Client: This is the target, an HNH nuclease domain-containing protein from Burkholderiales: MPIVQHLIDAAKGKHPISAARSGHWPAVREQHLKLQPVCAVCGGKTKLQVHHIRPFHLHPDLELDPNNLITLCESGEGGVSCHLHFGHLGNFRSFNVDVVADSVEWRNKIQHRPQP

And this is the starting minibinder, 64 residues long: PSESARILIEMVRFILQKRIAQFEIDYRNYIEGDSDDIEELIYQLKNIRKFRRFYLSLLKKYYP

A model of the two together, with the target as the first chain:
């Protein structure tokens, strides 16, 4: 019962699962940012977050997996935070299952934007 | 309108469509008894309405 409620609360953004934060995450996060130092959607370099593609409560075995990580910014083009909108569809309790494909599509569109 | 404005408008529309699709899934789960979180559905609907108003304001600004 308490374990199930902790998983539900973590999925709703209330409480992270403490066992999953054994100390490995900061190093994994830092390495990911070295490999992918820009937002996958807009290419921005500020306010970067490392977003879990599959959420922890559904895939605890993927928490530290580098293939489950994508860099998304919180500033975003035109005031559209890429982390909130592309990662979470406007609600931090939700996850975008298509975040990788959507990021690639919109990065390509943004990169080919004509300059003034 | 400029290509940058068109891309912004299309991106905002795309995000709005994704939000609506997610709401439909969550609403179905609530109706089928797989979720009991009516307050989350209300929050999502308010968020969709606000974002749709933003989208429509962009259309009015660039496609009068």
């Amino acid at each position: 019962m308490p374990i199930v409620q902790h998983l539900i609360d973590a999925a709703k953004g209330k409480h992270p699962i403490s066992a999953a934060r054994s100390g490995h995450w900061p190093a994994v996060r830092e390495q990911h940012l070295k490999l992918q130092p820009v937002c996958a959607v807009c290419g921005g370099k500020t306010k970067l977050q490392v977003h879990h593609i599959r959420p922890f409560h559904l895939h605890p075995d993927l928490e530290l997996d580098p293939n489950n990580l994508i860099t998304l910014c919180e500033s975003g083009e035109g005031g559209v935070s890429c982390h909130l909108h592309f990662g979470h569809l406007g609600n931090f309790r939700s996850f975008n299952v298509d975040v990788v494909a959507d990021s690639v599509e919109w990065r390509n569109k943004i990169q080919h934007r004509p300059q003034p | 309108p400029s290509e940058s404005a068109r891309i912004l408008i299309e991106m905002v529309r795309f995000i709005l469509q994704k939000r609506i699709a997610q709401f439909e899934i969550d609403y179905r789960n609530y109706i089928e008894g797989d979720s009991d979180d009516i307050e989350e559905l209300i929050y999502q609907l308010k968020n969709i309405r606000k974002f749709r108003r933003f989208y429509l304001s962009l259309l009015k600004k660039y496609y009068p």

What does the site look like?

Consultant: The structures and the direction of each binding change are computed predictions, unconfirmed by measurement. The target offers a largely hydrophobic surface made of V80, H85, F86, L89 and W106, bordered by polar residues such as N91, R93, D98, D102 and R113.

The binder's first helix lays M11, F14 and I15 across that surface, while its K18 forms salt bridges with target D98 and D102 and its S4 hydrogen-bonds to target R113. Binder D37, in the loop, and E40, in the second helix, pair with target R93. Farther along the second helix, F51 rests against target H85.

Client: What happens with F14→S? In the starting binder, this phenylalanine lies against target D102 and W106.

Consultant: The design ranks far lower, and the start remains the running best. The serine variant cannot be placed reliably on the target, so there are no new contacts to describe. A small polar side chain probably cannot replace the broad surface that the ring offers to W106.

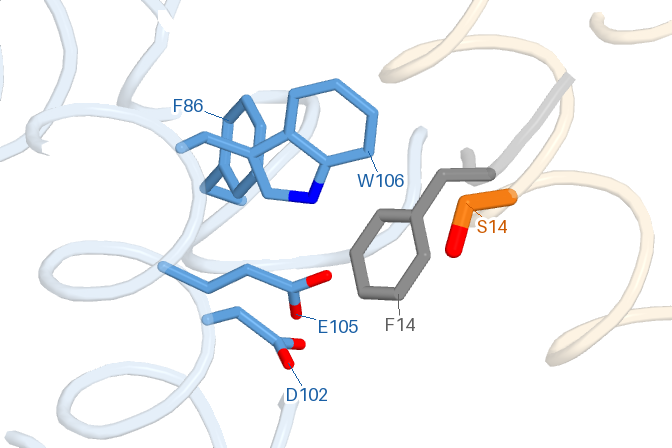
F14→S beside target F86, D102, E105 and W106, with the old side chain in gray, the new one in orange and target residues in blue. Throughout, dashed lines are the polar contacts of just the one model drawn; only those that persist from model to model count as bonds in the text.

Client: How about E40→H? The glutamate has a hydrogen bond to target N91 and a salt bridge with R93.

Consultant: This ranks higher and becomes the running best. Histidine gives up both polar links in this model and lies against R93. Elsewhere, binder L8 gains contact with target G78, and binder M11 with target E77. A ring may suit the flat face of the arginine, though those other contacts could also contribute.

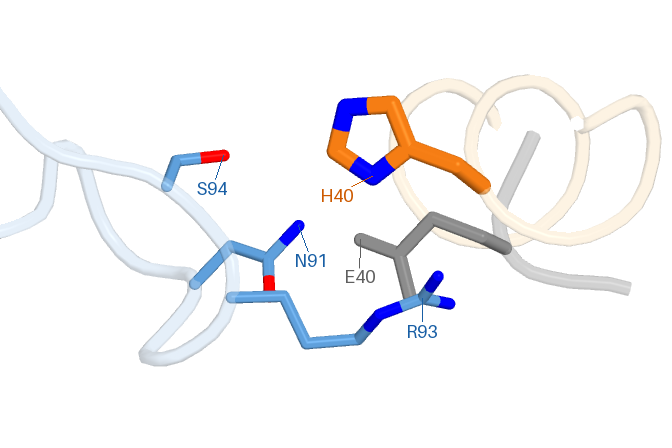
E40→H with target N91, R93 and S94.

Client: One turn along the second helix, Y43 leans on target N91. What does Y43→S do?

Consultant: It is predicted to be tolerated, ranking about level with the running best, and is not carried forward. Serine hardly reaches N91, which suggests that the tyrosine's contact adds little.

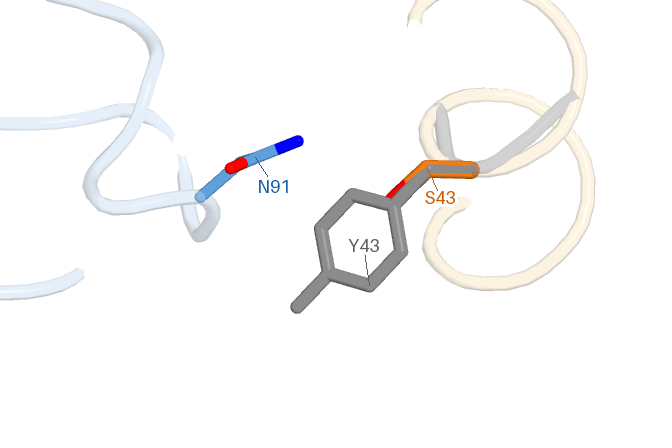
Y43→S near target N91, with the old binder overlaid on the new pose.

Client: Its neighbor Q44 only grazes target N91 and S94. And Q44→H?

Consultant: The ranking is essentially unchanged, so Q44 stays. Histidine just brushes N91, and neither side chain seems engaged enough to matter much.

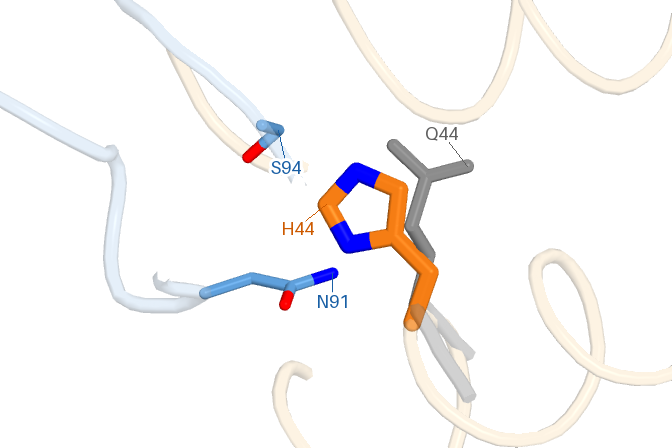
Q44→H with target N91 and S94.

Client: Back on the first helix, I15 sits against target H85 and F86. How does I15→N fare?

Consultant: It is predicted to be damaging. Asparagine still touches H85 and adds a hydrogen bond to its backbone, but both this position and binder F14 lose contact with target F86. The new bond apparently does not repay the loss of hydrophobic packing and the cost of taking an amide out of water.

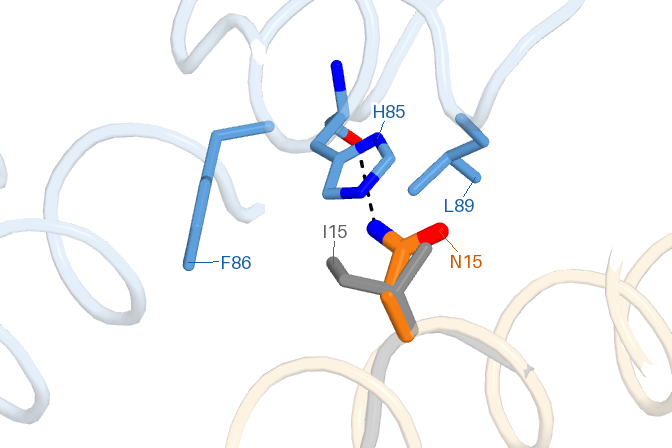
I15→N near target H85, F86 and L89, with the old binder overlaid on the new pose.

Client: What about F54→I? That second-helix phenylalanine contacts target V80.

Consultant: It ranks lower than the running best. Isoleucine finds no consistent contact with the target. Binder M11 also loses target V80, and binder R19 loses a hydrogen bond to target H85. Isoleucine branches close to the backbone, so it may have an unsuitable shape for reaching the target from here.

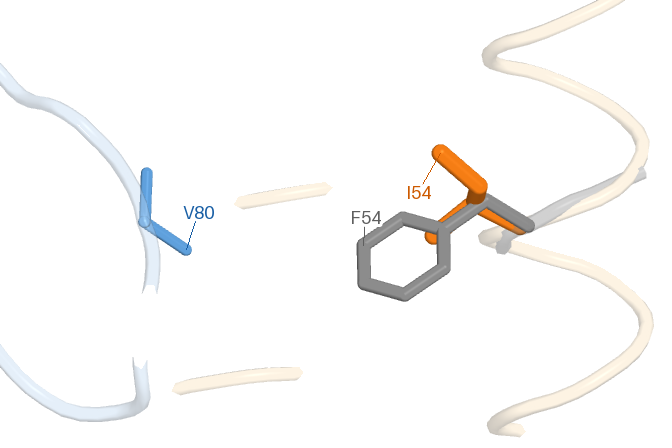
F54→I with target V80.

Client: Take S4→W/F54→M together. Binder S4 hydrogen-bonds to target R113, and F54 has its contact with target V80.

Consultant: That pair ranks far lower. Tryptophan trades the hydrogen bond for contacts with target E77 and I110, while methionine scarcely meets target H85. The whole binder shifts: its I15 reaches target L89 and its Y43 engages target N91 and R93, but its L8, M11 and R19 lose their respective links to target G78, E77 and H85. The bulky tryptophan may drive the shift, although the two substitutions cannot be judged separately.

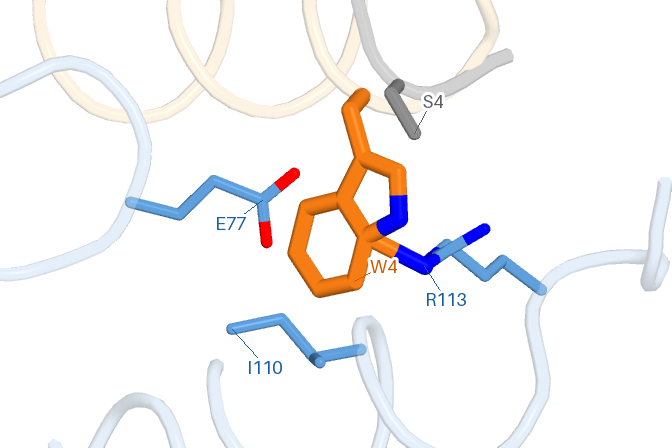
S4→W with target E77, I110 and R113.

Client: On the first helix, E10 rests on target W106. What comes of E10→W?

Consultant: The substitution is predicted to be damaging. The new tryptophan also touches W106 but gains no other partner, and binder F14 loses target F86. A large ring one turn from F14 may disturb how that residue sits.

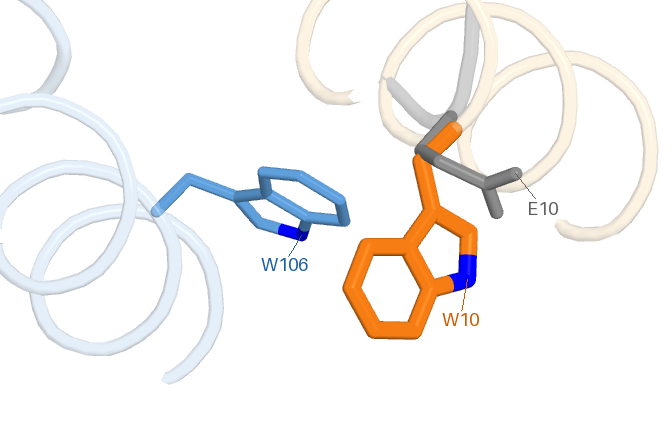
E10→W with target W106.

Client: And S4→R alone, replacing the serine that bonds to target R113?

Consultant: It ranks about the same, and serine is retained. Arginine lies along target E77 and forms a salt bridge with it. The bond to R113 goes, binder E3 also loses R113, and binder M11 loses E77. The gains and losses plausibly cancel.

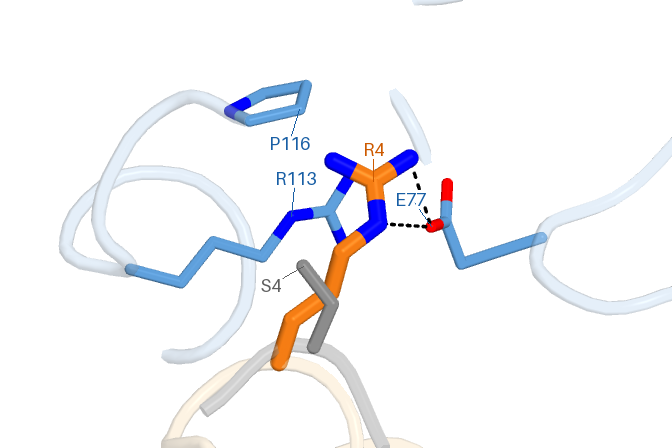
S4→R with target E77, R113 and P116.

Client: Near the binder's N-terminus, E3 touches target R113 and P114. How does E3→W compare?

Consultant: This design ranks lower, so the running best still carries only E40→H. Tryptophan touches the same target residues as glutamate, and the contacts do not explain the drop.

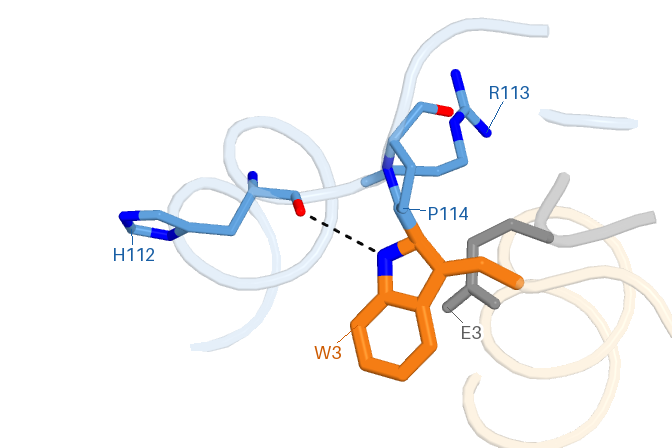
E3→W with target H112, R113 and P114.

Client: What about R19→M on the first helix? The arginine hydrogen-bonds to target H85 and the backbone of L89, and lies against L89 and G90.

Consultant: It is predicted to be advantageous, making R19→M/E40→H the running best. Methionine keeps only the L89 contact. Binder F54 gains target G78 and G79, while binder M11 loses target E77 and binder F14 loses target F86. A nonpolar side chain may be a better neighbor for leucine, since arginine's hydrogen bonds come at the cost of partly burying a charge.

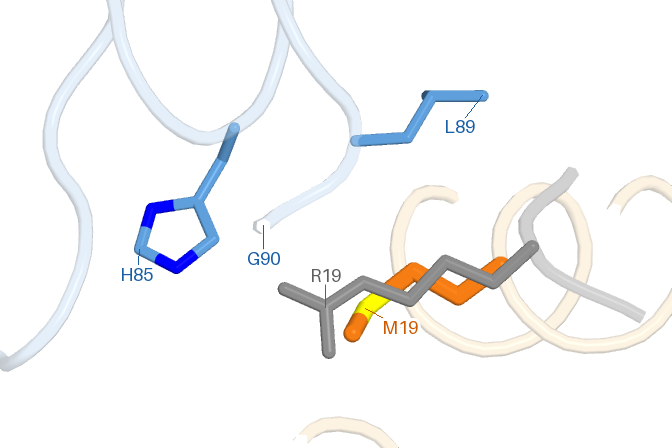
R19→M with target H85, L89 and G90.

Client: On this new background, binder E3 touches just target R113. What does E3→W do here?

Consultant: Here it is predicted to be tolerated, though it is not kept. Tryptophan settles in a different spot, against target C42, G76, E77, V80 and I110, with a backbone hydrogen bond to E77. Binder M11 gains target I110, and binder F54 loses target G78. The same substitution can thus behave differently between backgrounds, and added contacts need not raise the rank.

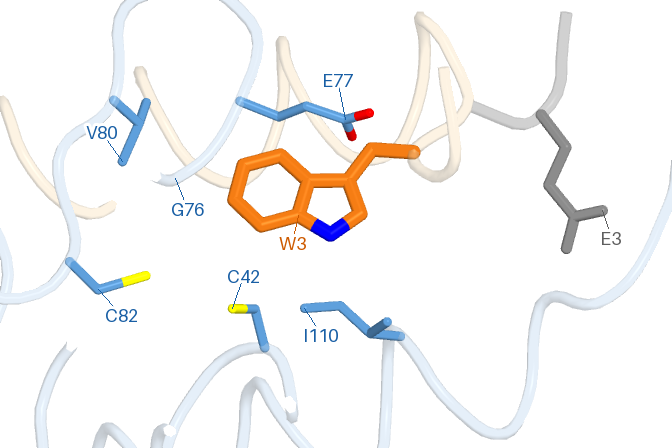
E3→W near target C42, G76, E77, V80 and I110, with the old binder overlaid on the new pose.

Client: Binder K18 forms salt bridges with target D98 and D102. What happens with K18→A?

Consultant: The rank hardly moves, and lysine stays. Alanine makes only glancing contact with target L89, and binder F54 loses target G78. The salt bridges seem to bring little net benefit, perhaps because water competes for those charges.

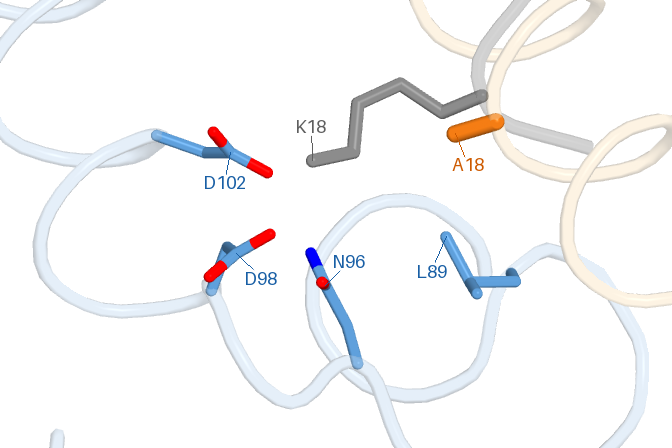
K18→A with target L89, N96, D98 and D102.

Client: How about E3→P, again replacing the glutamate next to target R113?

Consultant: It comes out about level with the running best, which stands. Proline contacts target P114 instead, and binder F54 again loses target G78. Proline is often accepted in the first turn of a helix, which may explain the tolerance.

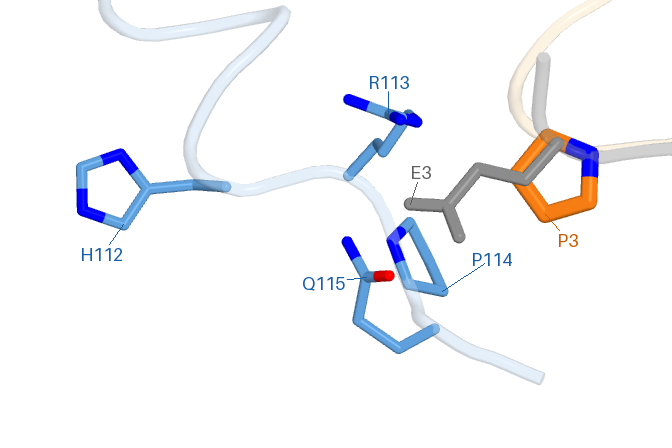
E3→P with target H112, R113, P114 and Q115.

Client: Consider E3→Y/L8→W. Binder E3 contacts target R113, while L8, on the same helix, now only skims target G78 and V80.

Consultant: The pair is predicted to be tolerated, and neither substitution is carried forward. Tyrosine hydrogen-bonds to the backbone of target K109 and H112 and lies against H112, R113 and P114. Tryptophan remains at the fringe of target E77, G78 and V80, and binder I7 moves from target R113 to W106. The tyrosine's contacts may be too exposed to add much, or the two substitutions may offset each other.

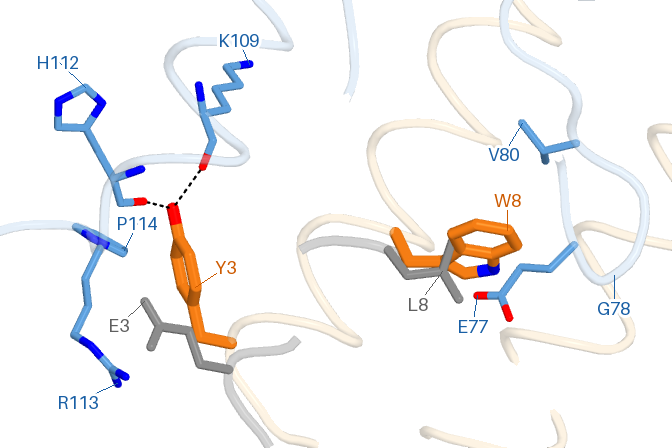
E3→Y/L8→W with target E77, G78, V80, K109, H112, R113 and P114.

Client: On the second helix, F51 rests against target H85. What does F51→M give?

Consultant: Much the same rank, so F51 remains. Methionine keeps the H85 contact, suggesting that a nonpolar side chain can serve here without being aromatic.

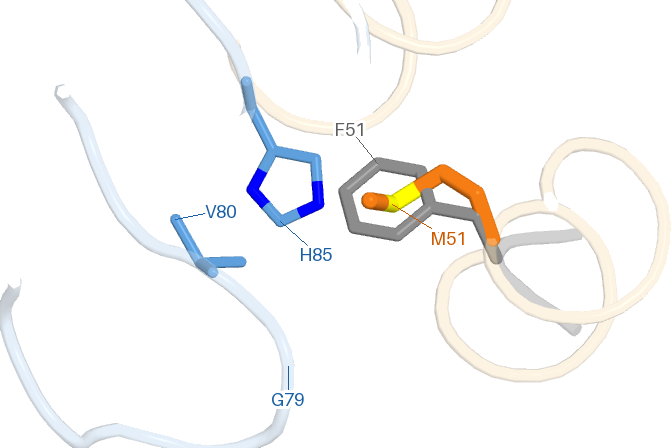
F51→M with target G79, V80 and H85.

Client: And F14→K, at the ring that lies against target D102 and W106?

Consultant: That ranks lower. Lysine still touches W106 but forms no salt bridge with D102. Binder I7 gains target W106, binder E10 pairs with target K109 and binder K18 reaches target L89, while binder F54 loses target G78. Taken with the serine result, this suggests that position 14 needs a broad hydrophobic face, which lysine's slender chain only partly supplies.

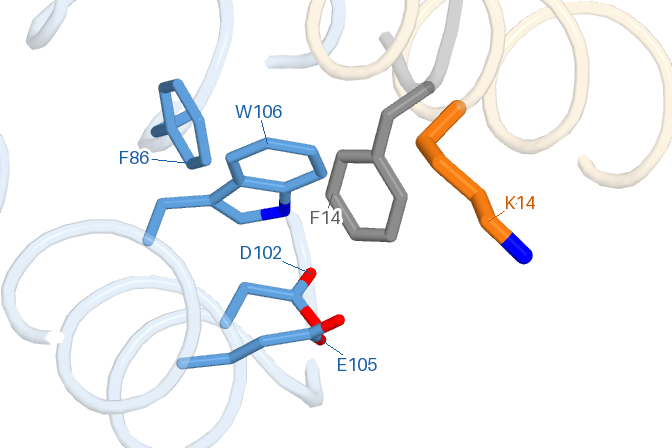
F14→K with target F86, D102, E105 and W106.

Client: What about M11→V/D37→Y? Binder M11 sits against target F86 and W106, and D37 reaches from the loop to form a salt bridge with target R93.

Consultant: Together they are predicted to be tolerated, leaving the running best unchanged. Valine keeps F86 and W106 and adds target I110, while tyrosine has no lasting target contact. Binder E10 pairs with target K109 and binder Q44 bonds to target N91, but binder E3 and F54 lose target R113 and G78, respectively. Valine appears to preserve the hydrophobic role, though one substitution could be masking the other.

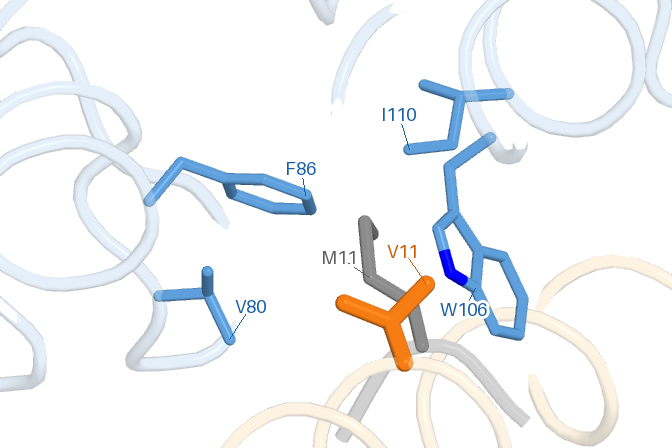
M11→V with target V80, F86, W106 and I110.

Client: How does H40→F/F54→L fare? In the running best, binder H40 hydrogen-bonds to target N91 and lies against R93, and binder F54 contacts target G78 and G79.

Consultant: It ranks higher and becomes the running best. F40 lies against both N91 and R93, L54 keeps G79, and binder F14 regains target F86. The phenyl ring may cover the flat amide and guanidinium groups well, and leucine may fit comfortably beside the glycine loop. Neither substitution appears alone, so the credit belongs to the pair.

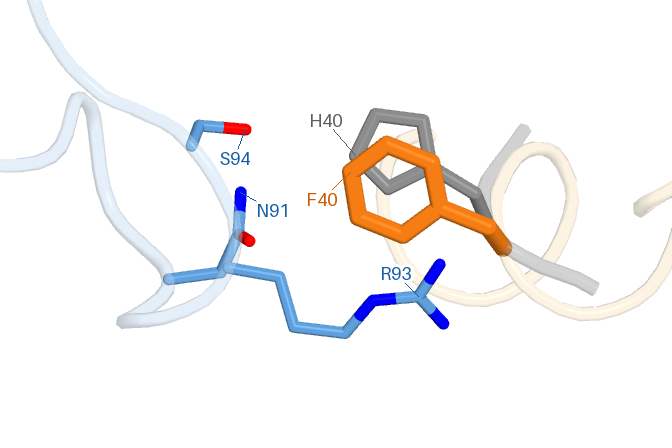
H40→F with target N91, R93 and S94.

Client: Which design is best overall?

Consultant: That one, which is R19→M/E40→F/F54→L relative to the start. It ranks far higher than the starting binder, and its interface is predicted with confidence.

Its sequence is: PSESARILIEMVRFILQKMIAQFEIDYRNYIEGDSDDIEFLIYQLKNIRKFRRLYLSLLKKYYP

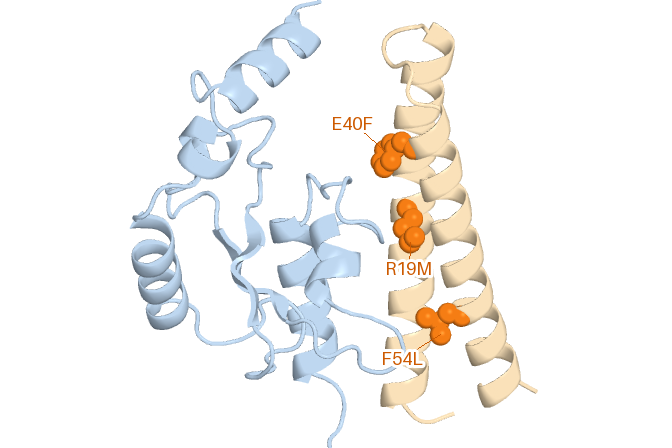
The whole final complex, with the target in pale blue, the binder in pale orange and the side chains of R19→M/E40→F/F54→L as orange spheres.

Client: So what does this target want from a binder?

Consultant: The predictions favor a hydrophobic stripe on the first helix, covering target H85, F86, L89 and W106. Binder F14 and I15 have the clearest support, so keep a large nonpolar ring at 14 and a hydrophobic side chain at 15. Position 11 touches the same patch as either methionine or valine, and methionine is preferred to arginine at 19.

On the second helix, they favor a ring at binder position 40 against target R93. Phenylalanine there ranks best, in combination with leucine at 54 beside target G79. Position 51 accepts phenylalanine or methionine. The salt bridges of binder K18 appear dispensable, positions 43 and 44 tolerate the substitutions shown, and no design changing position 3 ranks higher.

The predictions argue against serine or lysine at 14, asparagine at 15, isoleucine at 54, tryptophan at 10 and the S4→W/F54→M pair, while tryptophan at 3 is neutral at best. Overall, they favor well-fitted nonpolar contact over added bulk or extra hydrogen bonds.